The target is a plant glutathione transferase, from a family of enzymes known for attaching glutathione to reactive compounds. The site in question is a broad surface of helices and loops, where aromatic and aliphatic side chains are interspersed with charged ones.

Target sequence: MGDEKVVLLDFWPSPFGMRVRTALAVKGIKYKYKEEDLSNKSDLLLKMNPIHKKIPVLIHNGKPVCESLIQVESIDEIWPHKSPLLPTNPYQRAIAKFWADFVEKKIYDLGKKVWTTKGEEQEAAKKEFIECLKLLEGELGNKDYFGGENLGYVDVVLVPFYSWFYAYEKCGNLALKESAPS

The starting design is a helical minibinder of 70 residues: MSRLFKLMQIVINDFELYKAEVLELSETVQESKNEEIREAAKKLYEEAKKTKTIKEVDKVLEKLMRVVLN

Predicted complex (target, then binder):
């Protein structure tokens, strides 16, 4: 069925690799995992992603797919009946892609600022990050997952950052609990 | 944030995923403009690699947050 010869070149702490691992796991797809040493990248990595030379690289029947959002979408297209991630309706599909793009452009960048800056810059980033989380909460609404009753594309894209949210709830002076909608 | 919090439980109840995310966070903190924070994050990254339980991962996360948020 197309799940034979699936190889993932990855780096375990990578949020981008985590998306691909999650997509494969949710669909029950067997694959060979290959951990890369980013200070001494393998010949296979350099061959399969010669342009960016970056992980993750999804190799399906010897053919590489690069970039995590593209890889997750590709996995969904190859195995569309195993726990579908994107809806088939074109408008709903576009909405899912919009929120995935929102996560890339807002959540990742703002979260990094919170973790890597101090003072006024950090406090401003915290406030904007919380506002972005409120927008995500609004899109989630009363659904169990962003995909509805089941985990979907937006959920897979977002999963690498749940520990960032949890870190605030557990260890920081984060207002998420106090400002959370129902 | 009750519904987002429910989704967070997916991570914190899976040792391998939680450990991977704390390693991810430790790696991200190493991009800090503050040298003392970068060095602390490097040490905590190595400590996270050695964890074997969710409680040990929690301890590393707590230490990391004290470095970053205090």
């Amino acid at each position: 069925m197309g799940d034979e010869k699936v190889v993932l070149l990855d780096f375990w702490p990578s949020p981008f690799g985590m998306r691909v691992r999650t997509a494969l796991a949710v669909k029950g797809i067997k694959y060979k995992y290959k951990e890369e040493d980013l200070s001494n990248k393998s010949d296979l990595l350099l061959k399969m992603n010669p342009i960016h030379k970056k992980i993750p690289v999804l190799i399906h029947n010897g053919k590489p797919v690069c970039e995590s959002l593209i890889q997750v979408e590709s996995i969904d297209e190859i195995w569309p009946h195993k726990s579908p991630l994107l809806p088939t309706n074109p408008y709903q599909r576009a909405i899912a892609k919009f929120w995935a793009d929102f996560v890339e452009k807002k959540i990742y960048d703002l979260g990094k600022k919170v973790w890597t800056t101090k003072g006024e810059e950090q406090e401003a980033a915290k406030k904007e990050f919380i506002e972005c989380l409120k927008l995500l909460e609004g899109e989630l609404g009363n659904k169990d997952y962003f995909g509805g009753e089941n985990l979907g594309y937006v959920d897979v894209v977002l999963v690498p950052f749940y520990s960032w949210f949890y870190a605030y709830e557990k260890c920081g002076n984060l207002a998420l609990k106090e400002s959370a909608p129902s | 944030m009750s519904r987002l919090f429910k989704l967070m439980q997916i991570v914190i109840n899976d040792f391998e995923l939680y450990k991977a995310e704390v390693l991810e966070l430790s790696e991200t903190v190493q991009e800090s403009k503050n040298e003392e924070i970068r060095e602390a994050a490097k040490k905590l990254y190595e400590e996270a690699k050695k964890t074997k339980t969710i409680k040990e991962v929690d301890k590393v996360l707590e230490k990391l947050m004290r470095v970053v948020l205090n």

Every structure and effect described here is computed from a model of the interface, not measured. Each variant carries mutations in the binder and is compared with its parent, the best design up to that point.

According to the prediction, the variant with L7E, Y18K and T28I binds far worse than the parent. In the parent, Leu7 of the first helix nestles among the target's Leu140, Tyr145, Phe146 and Tyr162. On the second helix, Tyr18 meets target Tyr166, and Thr28 meets target Lys112 and Trp164. The variant cannot be placed reliably, so its contacts are unknown. A charge in the greasy pocket around Leu7 is plausibly costly, but any of the mutations could contribute. None is kept.

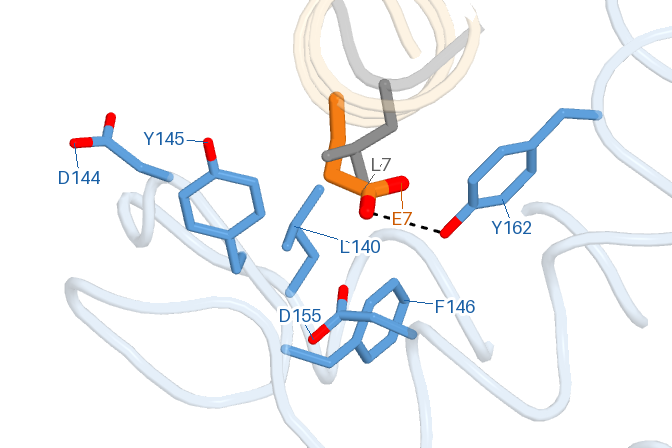
L7E near target Leu140, Tyr145, Phe146 and Tyr162, with the old side chain gray, the new one orange and target residues blue. Here and below, any dashes link polar atoms that lie close in one sampled model; the text goes by what most predictions agree on, which may be fewer bonds.

The predicted affinity conferred by A20Q exceeds that of the parent. Ala20, on the second helix, reaches only target Trp12. Glutamine keeps that contact, extends to target Met18 and hydrogen bonds with target Arg21. Its length and polar tip probably explain the gain, although several neighboring contacts also shift. This variant becomes the parent.

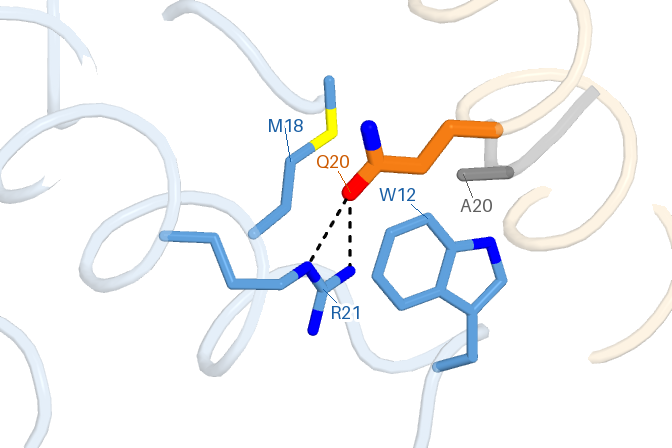
A20Q with target Trp12, Met18 and Arg21.

In the M65A variant, the modelled bond with the target is stronger than in the parent. Met65, on the fourth helix, lies against the target's Ala167, Lys170 and Cys171. Alanine touches target Trp115 and Cys171, and the binder's Glu62 now reaches Cys171 too. A smaller side chain may let this helix settle more comfortably against the surface. M65A is carried forward.

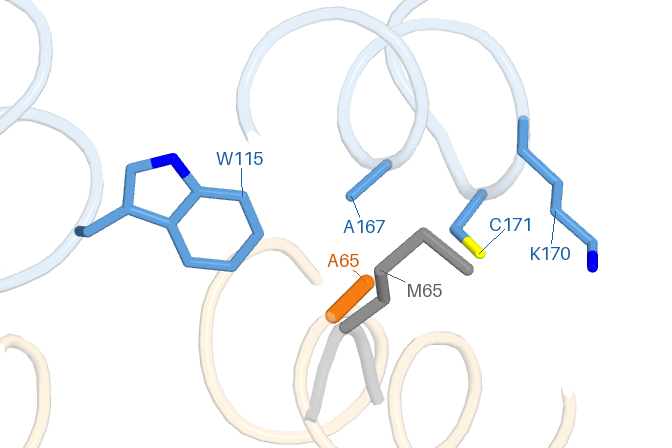
M65A with target Trp115, Ala167, Lys170 and Cys171.

Honestly, the L23G mutant looks like a large step backward in the prediction. Leu23, on the second helix, only grazes target Trp12 and Pro13, and glycine does the same, so the contacts do not explain the loss. Glycine makes a backbone more flexible and may unsettle the helix at this point. Leu23 stays.

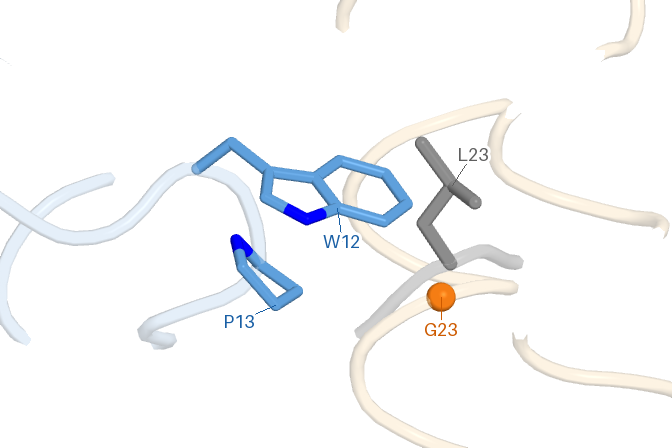
L23G with target Trp12 and Pro13.

Modelling K33E suggests essentially unchanged binding to the target. Lys33, in a binder loop, forms a salt bridge with target Glu121. Glutamate replaces that attraction with a close pair of negative charges, but it also touches target Thr117 and hydrogen bonds to the backbone of target Lys118. These changes may offset each other, and a backbone hydrogen bond to target Thr116 survives. The parent is retained.

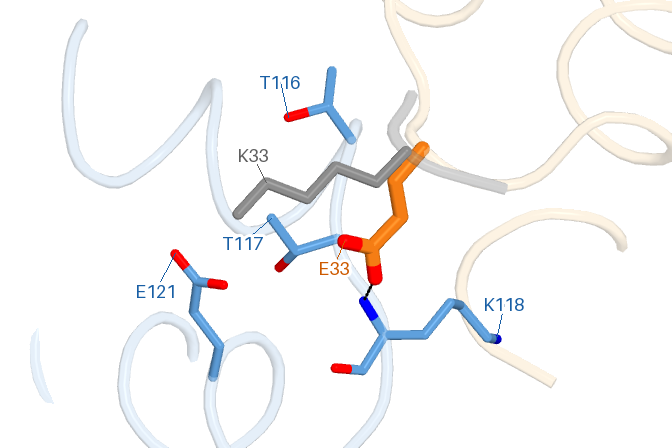
K33E with target Thr116, Thr117, Lys118 and Glu121.

The variant combining E24G, E27L and N34D is predicted to bind better than the parent. On the second helix, Glu24 contacts the target's Pro13, Pro15 and Pro160 and hydrogen bonds to its Trp164, whereas glycine merely brushes Pro13. Leu27 covers target Phe11 and Pro13, as Glu27 does. Asn34 has no consistent partner, and aspartate just skims target Lys118. Removing two carboxylates from a largely nonpolar patch may outweigh the lost hydrogen bond, but no single mutation can be credited. All three pass into the new parent.

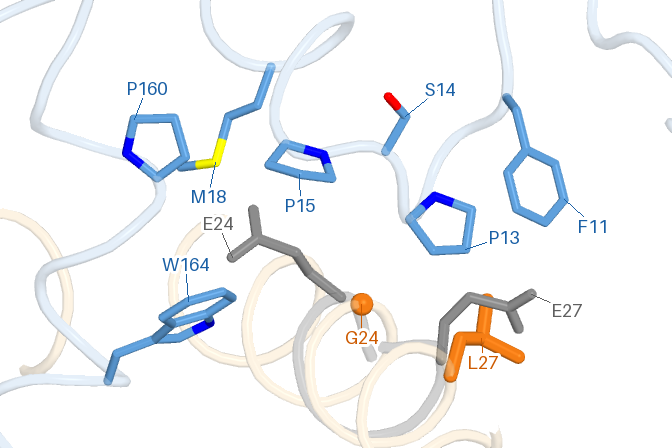
E24G and E27L with target Phe11, Pro13, Pro15, Pro160 and Trp164.

The computed affinity with E21Q roughly equals that of the parent. Glu21, on the second helix, sits against the target's Met18, Pro160 and Ser163, hydrogen bonding to both the backbone and side chain of that serine. Glutamine preserves all this and adds a bond to the backbone of target Val159. Shape and hydrogen bonding seem to matter more here than charge. Glu21 stays.

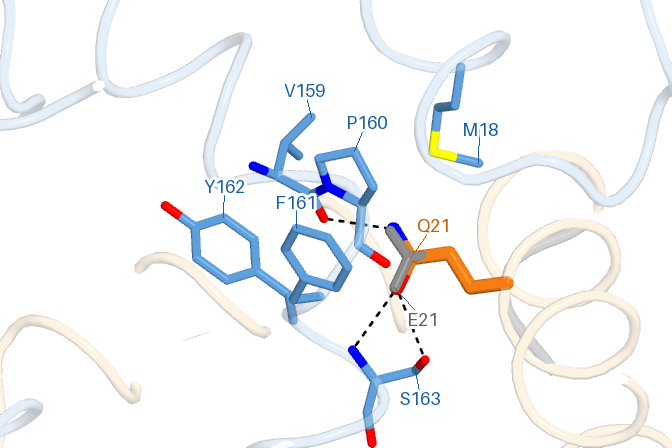
E21Q with target Met18, Val159, Pro160 and Ser163.

In the R3N variant, binding is expected to be about as strong as in the parent. Arg3, on the first helix, contacts target Leu140 and Asn142 and forms a salt bridge with target Asp144. The shorter asparagine loses the bridge but keeps Leu140, and the residue now hydrogen bonds with target Glu137 and the backbone of target Gly141. The bridge appears dispensable, and the parent is unchanged.

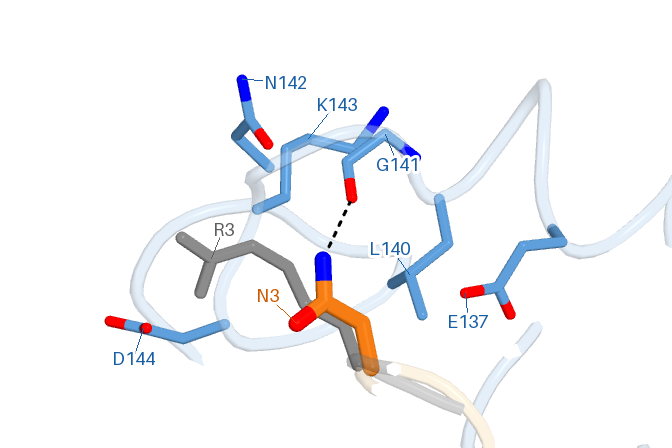
R3N with target Glu137, Leu140, Gly141, Asn142 and Asp144.

The mutant carrying M1L, L7H and I12Y looks like a step backward in predicted binding. Met1, at the binder's tip, hardly engages the target, while leucine reaches the target's Leu133, Lys134, Glu137 and Leu176. Position 12, on the first helix, touches target Tyr166 either way. His7 loses leucine's contact with target Phe146 and hydrogen bonds to target Tyr162 and the backbone of target Asp144. Those bonds may not repay the cost of burying a polar ring, though this variant alone cannot assign blame. It is set aside.

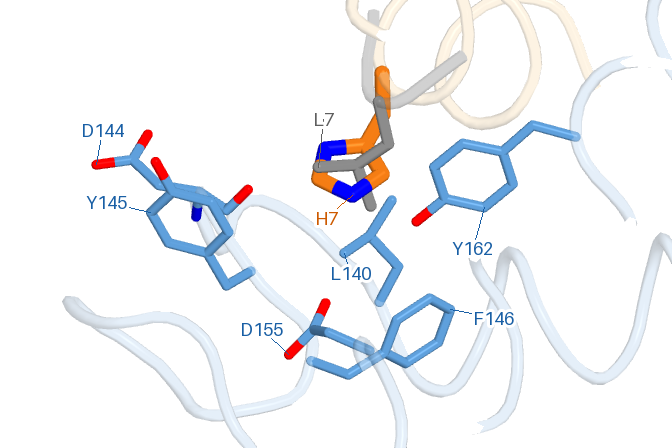
L7H with target Leu140, Asp144, Tyr145, Phe146 and Tyr162.

Modelling I12Y alone suggests little change in binding. Ile12 rests on target Tyr166, whereas tyrosine makes only glancing contact with the target's Tyr162, Ser163 and Tyr166. The larger ring seems to be accommodated without finding a snug fit, and Ile12 remains.

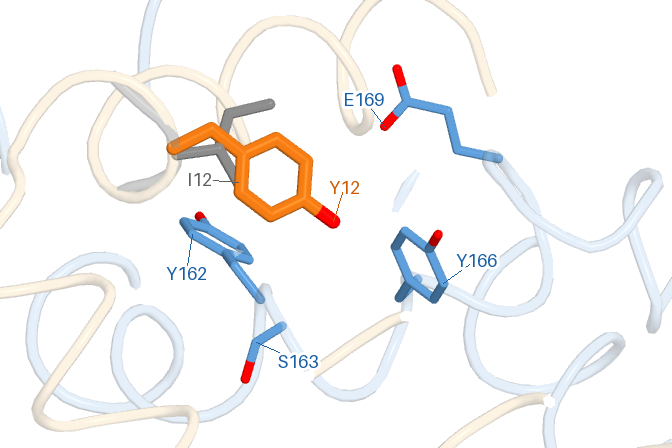
I12Y with target Tyr162, Ser163 and Tyr166.

According to the prediction, the M1L variant binds much as the parent does. Leucine trades methionine's faint contacts near the end of the target chain for firmer ones with target Leu133 and Lys134, and is not adopted. Since M1L and I12Y are each neutral alone, L7H is the likeliest cause of the loss when they are combined with it.

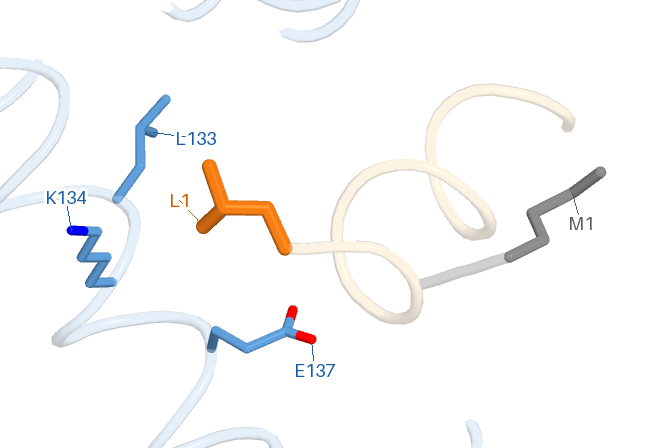
M1L with target Leu133, Lys134 and Glu137, the old binder laid onto the new pose.

The predicted affinity conferred by L7W, E16Q and I37W trails that of the parent. Trp7 keeps target Tyr145 and Tyr162 but exchanges target Leu140 and Phe146 for the charged Asp155. On the second helix, Glu16 has no regular partner, and glutamine only brushes target Trp12. On the third, Ile37 touches target Lys118, and tryptophan adds target Thr116 and Thr117. Tryptophan may be too bulky for the pocket at position 7, although the other mutations could share responsibility. The parent stands.

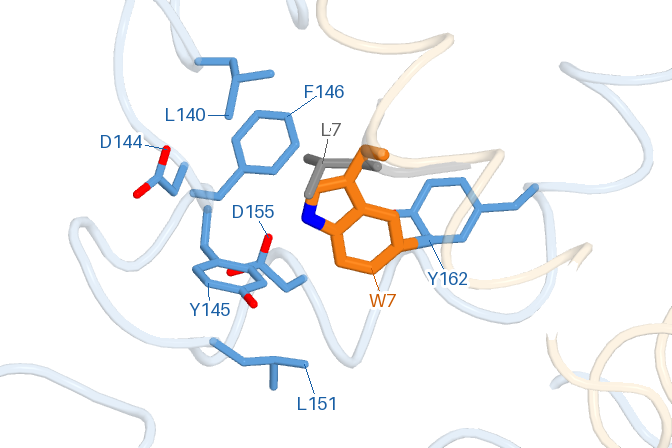
L7W with target Leu140, Tyr145, Phe146, Asp155 and Tyr162.

In the E31L variant, the computed bond with the target is about as strong as in the parent. Glu31, at the end of the second helix, forms a salt bridge with target Lys112, while leucine only grazes that lysine and target Thr116. Salt bridges often give little net benefit because water competes for both charges, which may be the case here. Glu31 is retained.

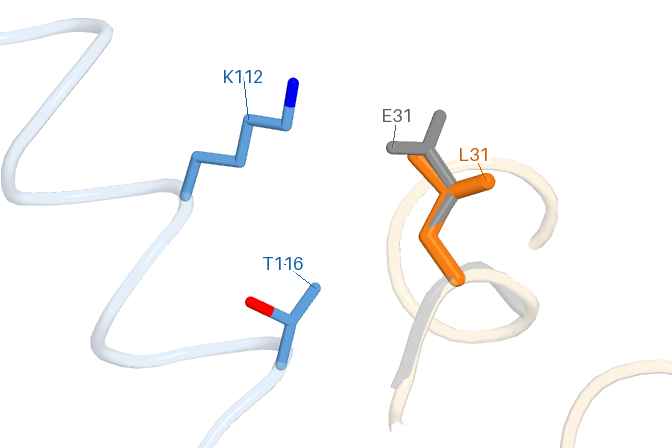
E31L with target Lys112 and Thr116.

Honestly, the mutant with M1R, R3M and M8L looks like a wash in the prediction. Position 1 stays loosely engaged. Met3 keeps arginine's contacts with target Leu140 and Asn142 without its hydrogen bond or salt bridge. Leu8, on the first helix, meets the target's Tyr162, Phe165 and Tyr166 just as Met8 does, suggesting that either nonpolar side chain suits these rings. Nothing is carried forward.

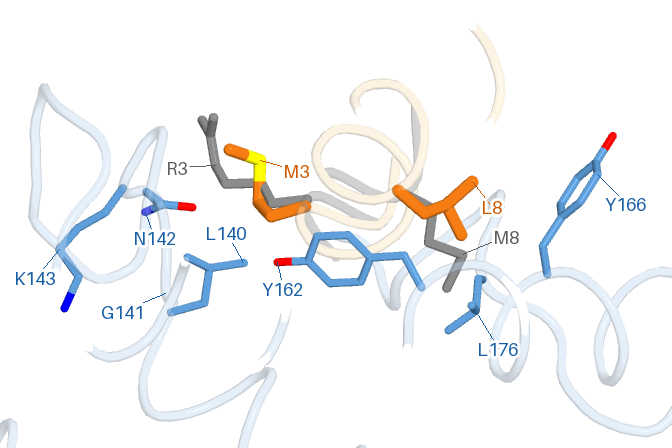
R3M and M8L with target Leu140, Asn142, Tyr162 and Tyr166.

Modelling M1S points to much the same binding as in the parent. Like methionine, serine only skims target Lys177 and Ala180. A loosely held chain end probably has little to lose from a small polar side chain. Met1 stays.

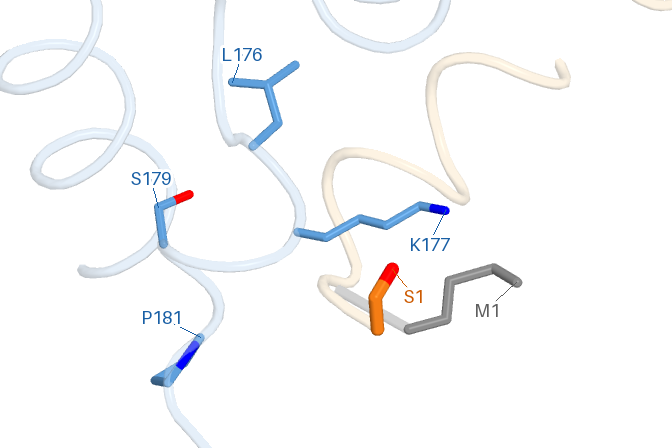
M1S with target Leu176, Lys177, Ser179 and Pro181.

The L23V variant is predicted to bind about as well as the parent. Leu23 leans on target Pro13 in this parent, and valine touches both Pro13 and target Trp12. Set beside the glycine result in an earlier parent, this suggests that a smaller nonpolar side chain suffices, while having none is costly. The parent keeps leucine.

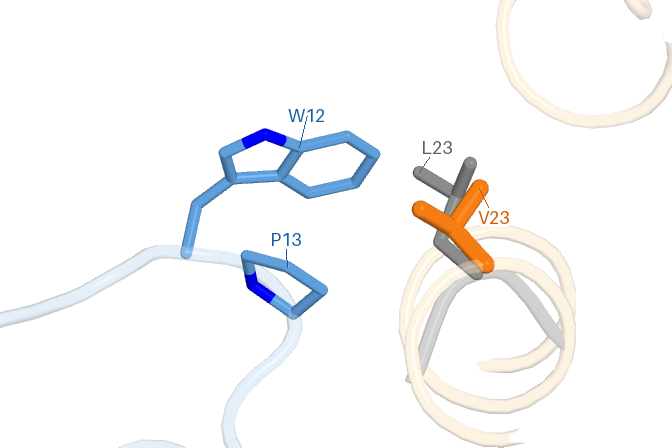
L23V with target Trp12 and Pro13.

The expected affinity with R3D about matches that of the parent. Aspartate keeps the contact with target Leu140, loses arginine's salt bridge to target Asp144 and brings a negative charge near target Glu137. The contacts do not explain why this costs so little, but the result agrees with the tolerance of asparagine and methionine here. Arg3 remains.

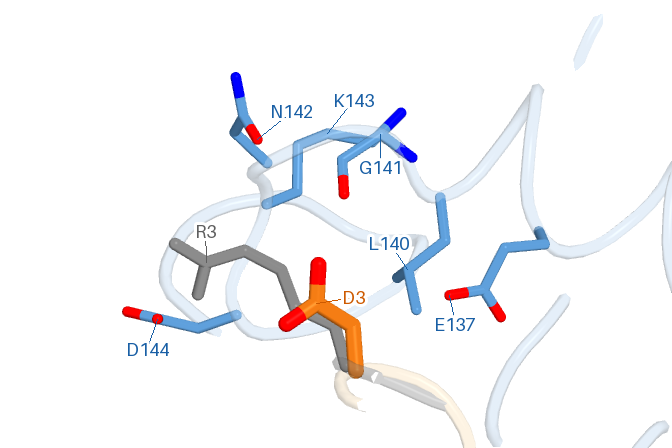
R3D with target Glu137, Leu140, Asn142 and Asp144.

In the variant with M1E, S2Q and Y45L, modelled binding is weaker than in the parent. Unlike the loosely held methionine, Glu1 contacts target Ser182 and sits near the like charge of target Glu137. Ser2 hydrogen bonds to that glutamate, whereas Gln2 only brushes Ser182. On the third helix, Leu45 loses tyrosine's faint contact with target Pro13. Repulsion and the lost hydrogen bond are plausible causes, and binder Leu7 also slips off target Phe146, but the mutations cannot be separated. The variant is not kept.

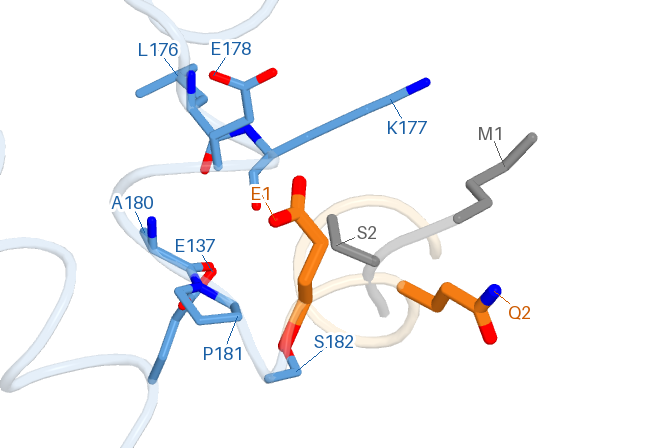
M1E and S2Q with target Glu137, Lys177 and Ser182, the old binder laid onto the new pose.

The best design overall carries A20Q, E24G, E27L, N34D and M65A, and it is predicted to bind far better than the start.

Final sequence: MSRLFKLMQIVINDFELYKQEVLGLSLTVQESKDEEIREAAKKLYEEAKKTKTIKEVDKVLEKLARVVLN

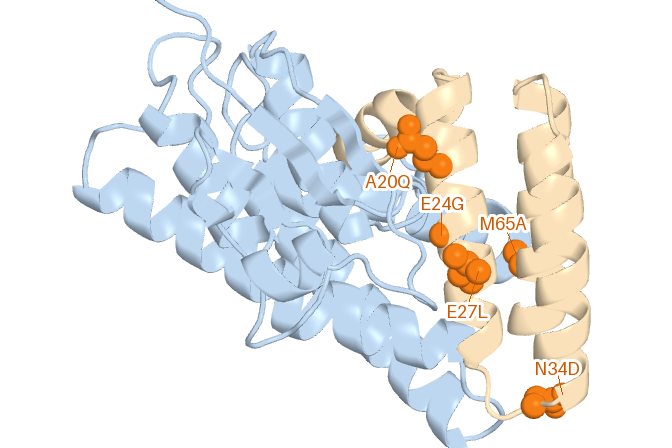
The whole final complex, with the target pale blue, the binder pale orange and side chains that differ from the start as orange spheres.

Against this target, the predictions favor a first helix that lays medium-sized nonpolar side chains on aromatic ones. Binder Leu7 fits among the target's Leu140, Tyr145, Phe146 and Tyr162, and methionine or leucine at position 8 covers target Tyr162, Phe165 and Tyr166. On the second helix, they favor glutamine at 20 to reach target Arg21, glutamate or glutamine at 21 to hydrogen bond with target Ser163, and leucine or valine at 23. Binder Gly24 and Leu27, near target Pro13, are favored as a set with Asp34. On the fourth helix, alanine is preferred to methionine at 65, beside target Cys171.

The predictions argue against glycine at binder position 23 and against charged, polar or very bulky residues at 7, although every change at 7 comes with other mutations. They also disfavor the combination of M1E, S2Q and Y45L. Binder positions 3, 12, 31 and 33 tolerate the replacements tried, so the salt bridges at 3, 31 and 33 appear to matter less than a well-fitted nonpolar surface with suitably placed hydrogen bonds.